Redesigning a Minibinder Against a Phosphoribosyltransferase

The target was a phosphoribosyltransferase, or possibly one domain of it. Its binding site combined the face of a helix with neighboring strands and loops, and mixed nonpolar and charged side chains. The binder was a helical protein of 81 residues.

Target sequence: MNWKIECDALFDPEWFTISQMIMEVSQPFREAHGVPRGGVKLGNLLKQYGTKKEEDPICIIDDVLTTGGSMIEYAETEFENENVIGWVVFARTQLPQWVDALFRMPYIDEEGRIVKMIGINS

Starting binder sequence: MLSEKEIEKIREEAIELIARIEELEKKLRKKGKDARRVTILKLPAESYMFAALYGNPEEQERGVRLFKFARRLLEEEEKKQ

Predicted complex (target, then binder):
Amino acid sequence: MNWKIECDALFDPEWFTISQMIMEVSQPFREAHGVPRGGVKLGNLLKQYGTKKEEDPICIIDDVLTTGGSMIEYAETEFENENVIGWVVFARTQLPQWVDALFRMPYIDEEGRIVKMIGINS
Amino acid sequence: MLSEKEIEKIREEAIELIARIEELEKKLRKKGKDARRVTILKLPAESYMFAALYGNPEEQERGVRLFKFARRLLEEEEKKQ
Repeated sequence: MNWKIECDALFDPEWFTISQMIMEVSQPFREAHGVPRGGVKLGNLLKQYGTKKEEDPICIIDDVLTTGGSMIEYAETEFENENVIGWVVFARTQLPQWVDALFRMPYIDEEGRIVKMIGINS
Repeated sequence: MLSEKEIEKIREEAIELIARIEELEKKLRKKGKDARRVTILKLPAESYMFAALYGNPEEQERGVRLFKFARRLLEEEEKKQ
């Protein structure tokens, strides 16, 4: 299954539902900001749920985490010295300590076997 | 750690929800309506099973919460029909 293509095929109603799923499980966040380009639509949908409270973290959003490099870079360049959390819809690899995923994708080896999903938070 | 019996119950719940989703998809497509709003709910159902097999306790709890949310949304969509 190619979840990158699956995200590209999603329309507004599906993205809205995904945003609601995040709100079912996320801690409060002050502001939501999507990592360009894949995170922007979901980040925009989540902006309305920002608490605007200084004690709440900034929420950084992407659609798919492959290496985490873009989320880490975005946090460091745009929100240096801020308390941050992160959300992705699908994770292929270990997550940065401050990032959660809605759906852990199975890691599939070269033989097509499902191996354990590895989360960076563990 | 979930027992084999607990994992099997979770699998049955997830398969049942997926079957209900697919039944509603068929009804919507017969009416010429967009089924994608319902199709997306299969992700929480599948993730629920995956979390039971491979997830830590926190991930398993998240899976339960998303599954219940998906079931609630499915029920709402079913009532519209």

All structures and binding effects described here, however plausible, were computed rather than measured. Each candidate was made by changing binder residues in the running best, initially the starting design, and was then compared with it.

The first candidate combined Pro44→Thr and Glu59→Met. Pro44, in the binder's second helix, had rested on target Met21 and Phe103, while Glu59, in its third, had formed a salt bridge with target Arg104. The pair appeared detrimental to predicted binding. Thr44 no longer reached Phe103, and Met59 lay against Arg104 without pairing with its charge. Either loss could have been responsible.

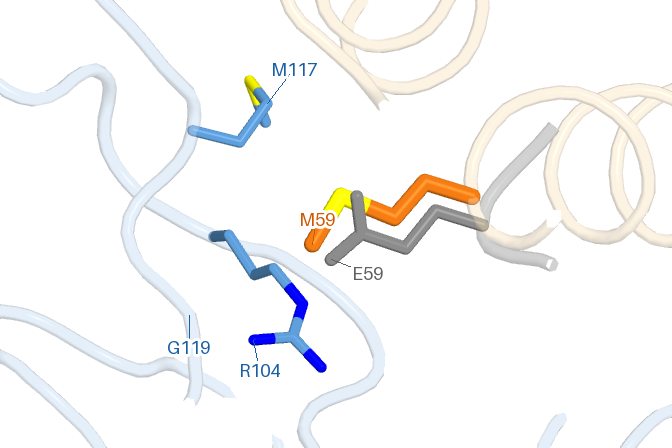
Glu59→Met near target Arg104 and Met117, with the old side chain in gray, the new one in orange and target residues in blue. Each close-up shows one of several predicted models, with close polar atoms joined by dashes; the description keeps to bonds found in a majority of the models.

Pro44→Leu altered the contact with target Met21 and Phe103 on its own. The variant showed far poorer predicted binding. It could not be placed reliably on the target, suggesting that a space suited to proline's compact ring had no room for leucine.

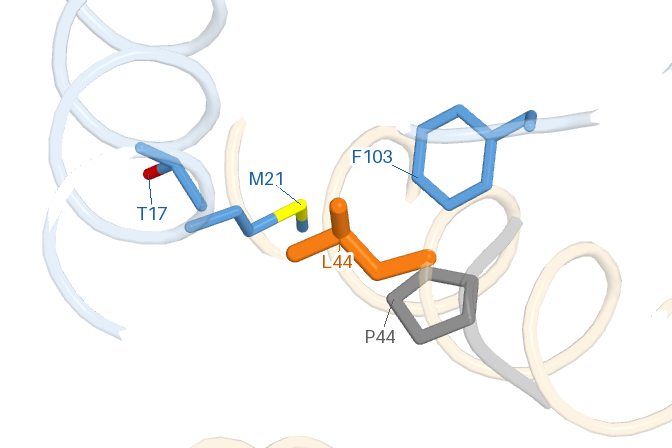
Pro44→Leu overlaid on the earlier design's pose, near target Thr17, Met21 and Phe103.

Tyr54→Phe removed the hydroxyl from a second-helix ring that touched target Ile114. Against the running best, the variant roughly tied on predicted affinity and was not kept. Phe54 also reached target Met117 and Ile120, but the wider contact brought no evident benefit.

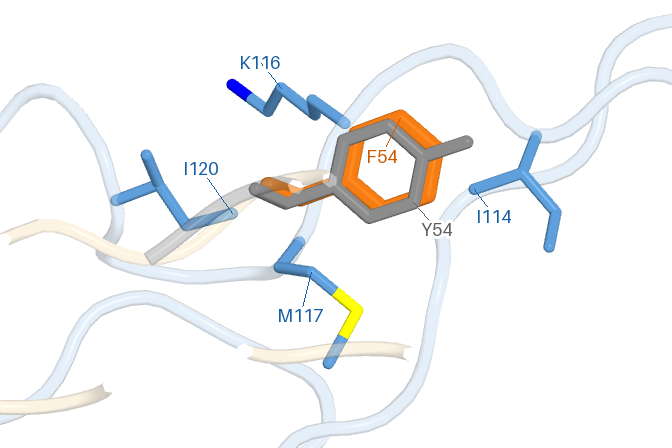
Tyr54→Phe among target Ile114, Lys116, Met117 and Ile120.

Pro44→Met came with Leu73→His. The proline had lain on target Met21 and Phe103, whereas Leu73, in the third helix, had only grazed target Thr17. Given these changes, the variant was expected to fall far short of the running best. Again no reliable binding arrangement emerged. Crowding at position 44 would fit the leucine result, although His73 might have contributed.

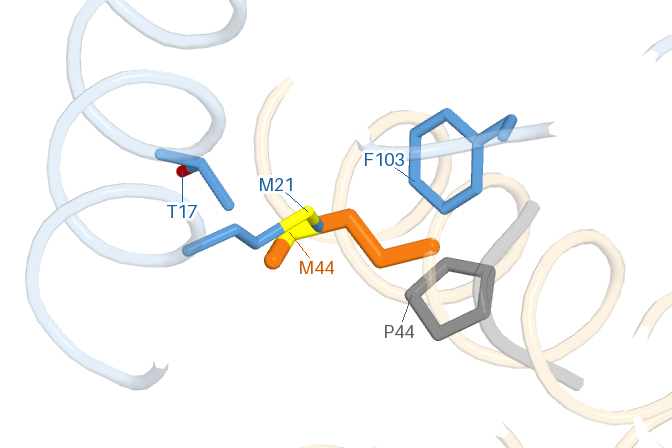
Pro44→Met superimposed on the earlier design's pose, beside target Thr17, Met21 and Phe103.

Phe69→Tyr added a hydroxyl to a third-helix ring lying across target Gln20, Met21 and Glu24. The change appeared harmful to modelled binding. Tyr69 kept the same neighbors, and binder Arg36 even gained a salt bridge with target Glu14, so the contacts did not explain the decline.

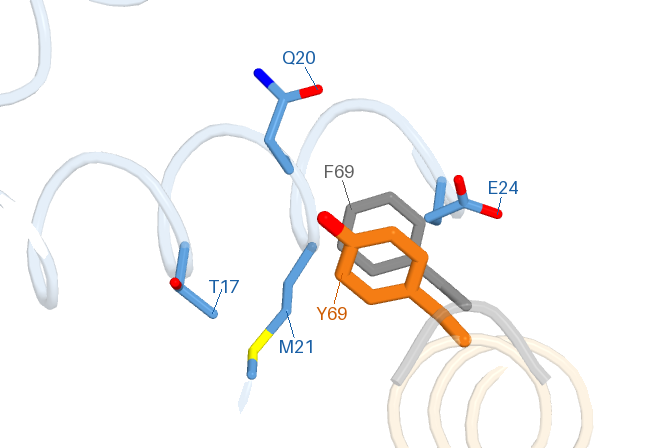
Phe69→Tyr beside target Gln20, Met21 and Glu24.

The next candidate carried Arg36→Tyr and Arg62→Trp. Arg36, in the second helix, had touched target Phe11 and Glu14. Arg62, in the third, had lain on target Val25, paired with Asp100 and hydrogen-bonded to the Ala101 backbone. The variant showed much poorer computed binding. Tyr36 touched target Ala9 and Glu14, while Trp62 added contacts with target Trp87 and Arg104 but lost both polar bonds. Binder Asp34 also approached the like-charged Glu14. Removing positive charge beside these target acids was a plausible cause, though neither change was isolated.

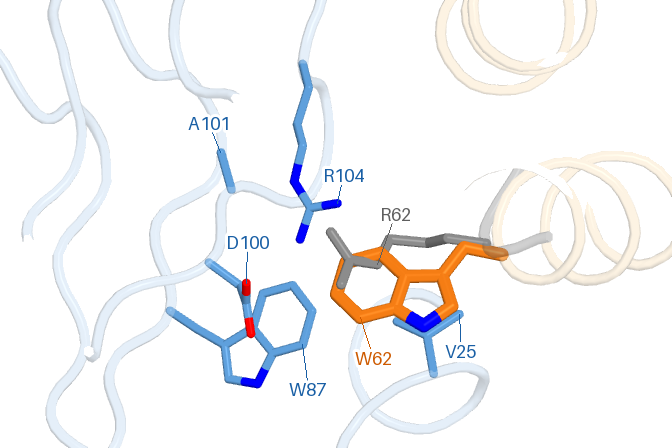
Arg62→Trp among target Val25, Trp87, Asp100, Ala101 and Arg104.

Leu66→Met replaced a third-helix residue nestled against target Met21, Val25 and Leu102. The variant lost heavily to the running best on predicted affinity. Met66 kept those partners, but binder Ser47, Phe50 and Arg62 each shed packing contacts. Leucine's branched shape may have seated the binder better than a flexible methionine could.

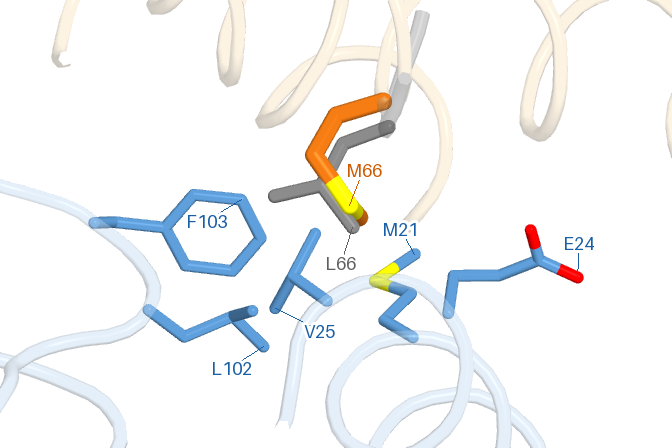
Leu66→Met against target Met21, Val25 and Leu102.

Glu59→Lys reversed the charge that had paired with target Arg104. With this change, the variant was expected to fall short of the running best. Lys59 found a salt bridge with target Asp100 but remained near Arg104, and repulsion between the positive groups probably outweighed the new attraction.

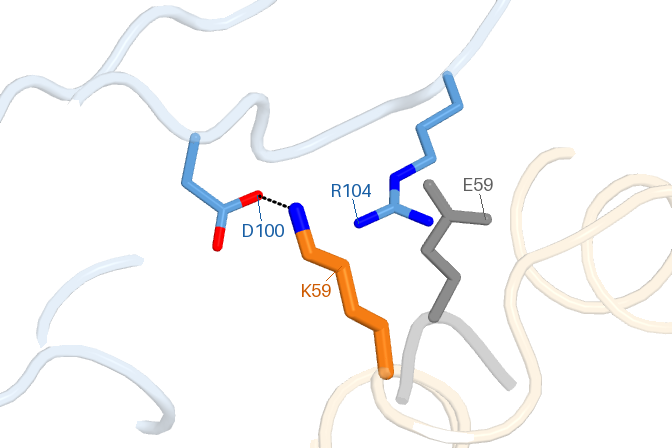
Glu59→Lys near target Asp100 and Arg104.

Phe50→Leu was paired with Gly63→Gln. Phe50, in the second helix, had touched target Pro106 and Met117, while Gly63, in the third, had made no lasting contact. The changes appeared beneficial to predicted binding, and this candidate became the running best. Leu50 kept both partners and added target Trp3 and Ile114, and Gln63 hydrogen-bonded to the backbone of target Leu102. In this design, binder Tyr54 also bonded to the Ile114 backbone. A closer nonpolar fit, the added hydrogen bonding, or both could have accounted for the gain.

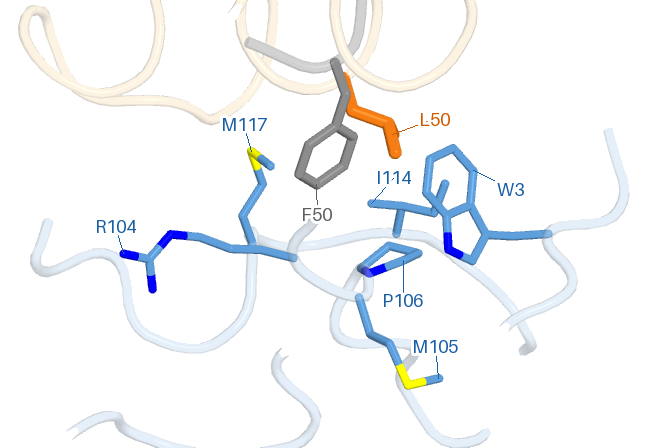
Phe50→Leu among target Trp3, Pro106, Ile114 and Met117.

Glu46→Trp and Tyr54→Ile both altered the second helix. Glu46 had touched target Met1 and Trp3, and Tyr54 had stretched along target Ile114 through Met117. The variant showed poorer modelled binding. Trp46 retained only Trp3, while Ile54 shifted toward target Ile120, giving up Ile114, Val115 and the backbone hydrogen bond. Isoleucine was perhaps too short to cover this stretch, although the tryptophan could have shared the blame.

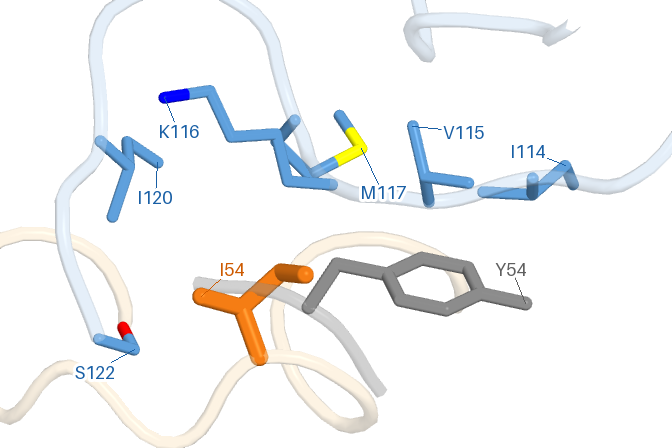
Tyr54→Ile beside target Ile114, Val115, Lys116, Met117 and Ile120.

Leu43→Val and Glu46→Ile changed neighboring turns of that helix. Leu43 had contacted target Trp3, Phe90 and Phe103, with Glu46 alongside on Met1 and Trp3. Against the running best, the variant lost on predicted affinity. Val43 reached only Phe103, and Ile46 had no stable partner. Reduced coverage of the target's aromatic rings was a likely reason.

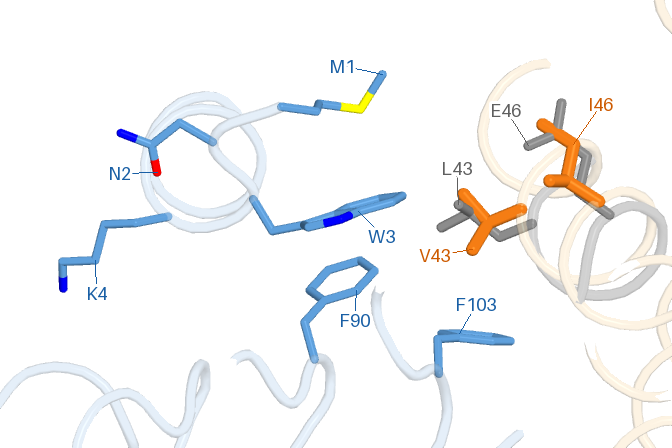
Leu43→Val and Glu46→Ile near target Met1, Trp3, Phe90 and Phe103.

Arg37→Lys changed a second-helix residue that had just brushed target Pro13. The variant was expected to bind about as well as the running best and was not adopted. Lys37 made no persistent contact, consistent with a peripheral position where either positive side chain served.

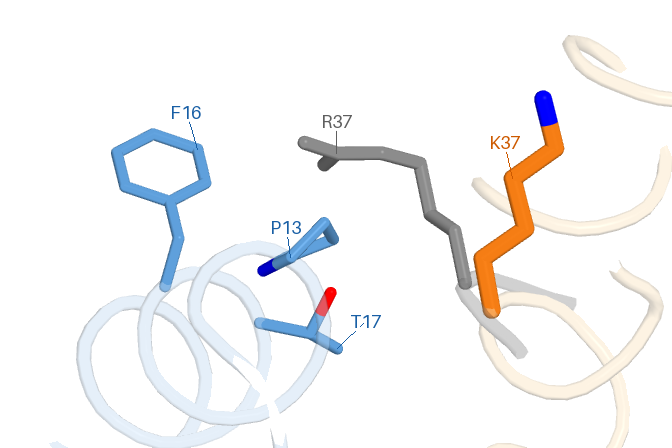
Arg37→Lys near target Pro13, Phe16 and Thr17.

Glu59→Gln accompanied Leu66→Phe. Glu59 had paired with target Arg104 and touched Met117 and Ile120, while Leu66 had sat on target Met21, Val25 and Leu102. The combination appeared highly detrimental to computed binding. Gln59 exchanged the salt bridge for a hydrogen bond, and Phe66 left Met21 for target Trp87. Both the missing charge and the bulkier ring could have contributed.

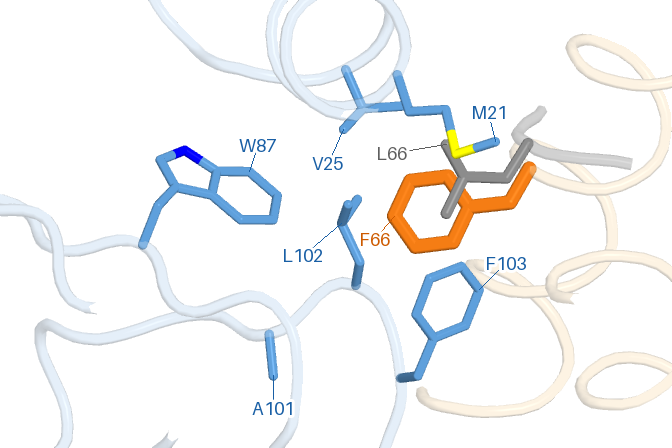
Leu66→Phe among target Met21, Val25, Trp87 and Leu102.

Leu43→Ala trimmed the side chain lying against target Trp3, Phe90 and Phe103. The variant showed weaker predicted binding. Ala43 still touched Trp3 and Phe103 but, like valine, missed Phe90. This single change supported the inference that leucine's reach mattered here.

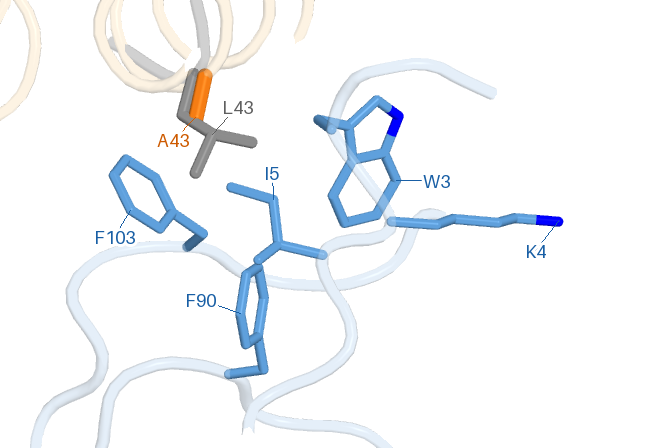
Leu43→Ala beside target Trp3, Phe90 and Phe103.

Arg65→Tyr replaced a third-helix residue resting on target Val25. The variant trailed the running best on modelled affinity. Tyr65 scarcely reached the valine, and binder Ile40 and Glu46 also lost contacts. A flexible, positive side chain probably suited this spot, next to the target's acidic Glu24, better than a rigid ring.

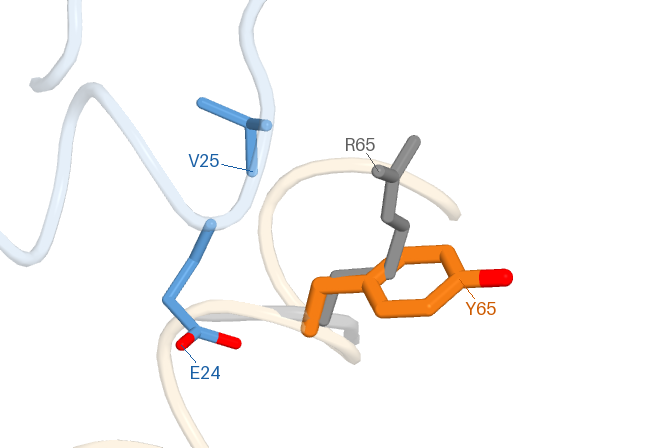
Arg65→Tyr near target Glu24 and Val25.

Arg62→Lys altered the residue that touched target Val25 and Trp87 and paired with Asp100, close to the like-charged Arg104. Given this change, the variant was expected to surpass the running best, and it took that place. Lys62 preserved those interactions and restored the hydrogen bond to the target Ala101 backbone, seen earlier in the starting design. Binder Ile40 also regained target Ile18. Lysine's smaller charged tip may have fitted more easily between the acid and the backbone.

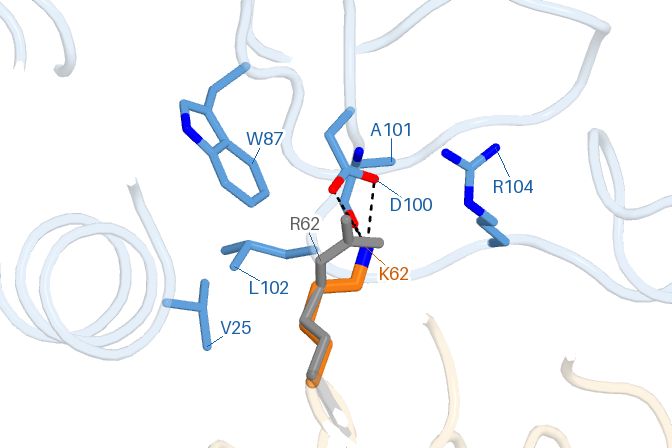
Arg62→Lys among target Val25, Trp87, Asp100, Ala101 and Arg104.

Arg11→Lys was combined with Glu59→Asp. Arg11, in the binder's first helix, had no regular target partner, whereas Glu59 had bridged to target Arg104 and touched Met117 and Ile120. The pair appeared unfavorable to predicted binding. Lys11 stayed out of contact, and Asp59 kept the salt bridge but lost Met117. Binder Leu50 also slipped off target Pro106 and Ile114. Position 59 therefore seemed to need length as well as charge, though an indirect effect of Lys11 remained possible.

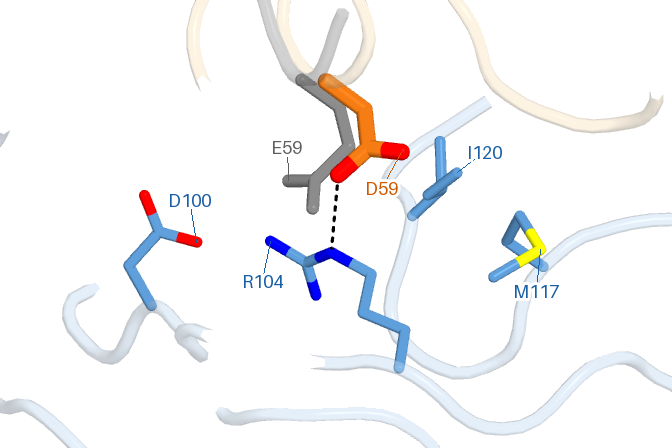
Glu59→Asp near target Asp100, Arg104, Met117 and Ile120.

Arg37→Lys returned alongside Ser47→Gly. Arg37 had by then been skimming target Glu14, and Ser47, in the second helix, had touched target Phe103. The variant showed essentially unchanged predicted binding and was set aside. Lys37 remained marginal, while Gly47 lost Phe103 and binder Leu66 picked it up. Gains and losses across the interface may have cancelled.

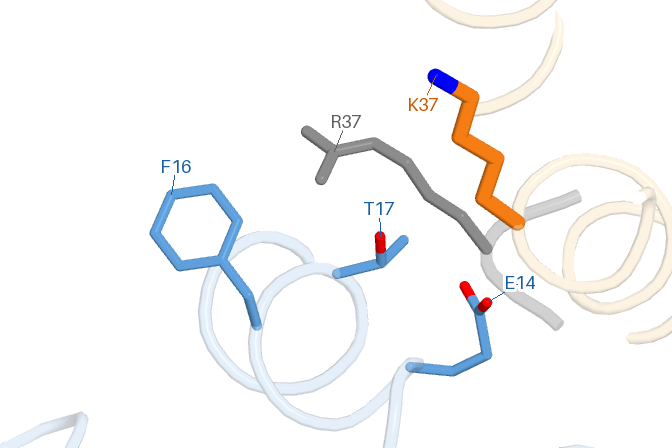
Arg37→Lys near target Glu14, Phe16 and Thr17.

Asn56→Glu was joined with Glu59→Met. Asn56, in a binder loop, had touched target Ile120, and Glu59 had paired with target Arg104. Against the running best, the variant lost on computed affinity. Glu56 still touched Ile120, and Met59 lay on target Arg104, Met117 and Ile120, but the salt bridge was gone, as was binder Tyr54's hydrogen bond. Nonpolar contact apparently could not replace the charge pair, although Glu56 was never examined alone.

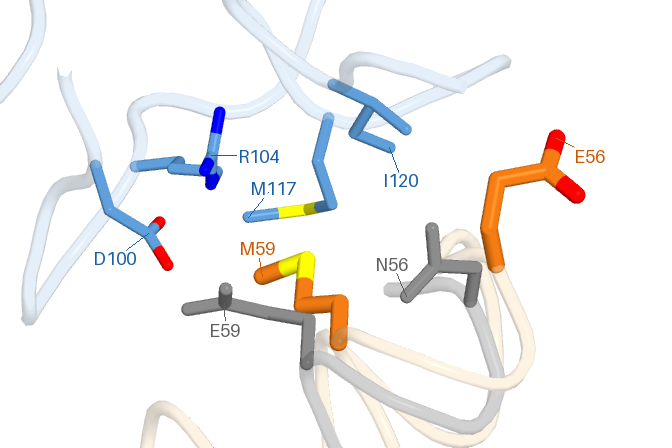
Glu59→Met and Asn56→Glu near target Asp100, Arg104, Met117 and Ile120.

The best design overall carried Phe50→Leu, Gly63→Gln and Arg62→Lys. It was predicted to bind far better than the starting design, and its interface was modelled with confidence.

Final binder sequence: MLSEKEIEKIREEAIELIARIEELEKKLRKKGKDARRVTILKLPAESYMLAALYGNPEEQEKQVRLFKFARRLLEEEEKKQ

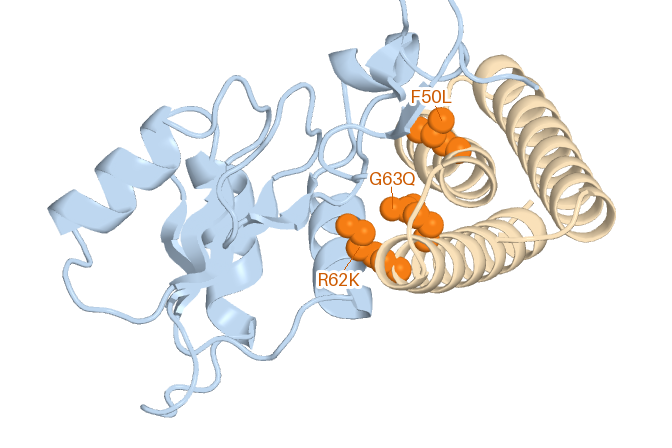
The final complex, with the target in pale blue, the binder in pale orange and side chains differing from the start as orange spheres.

For this target, the predictions favored a closely fitted nonpolar core. On the binder, that meant a compact proline at 44 against target Met21 and Phe103, a leucine at 43 long enough to reach target Phe90, a leucine at 66 against target Met21, Val25 and Leu102, and phenylalanine at 69 over the target helix. Around target Ile114 and Met117, they favored an aromatic ring at 54 and leucine at 50, the latter examined only together with Gln63 and its bond to the target Leu102 backbone.

Beside that core, the predictions favored complementary charges: binder Glu59 for target Arg104, Lys62 for target Asp100, and Arg65 near target Glu24. Positions 37 and 47 tolerated the small changes tried. The changes to avoid, by the same calculations, were longer side chains at 44, shorter ones at 43, methionine at 66, and tyrosine at 65 or 69. Every candidate that replaced Glu59 was also disfavored, as were the combinations containing Trp62 or Phe66.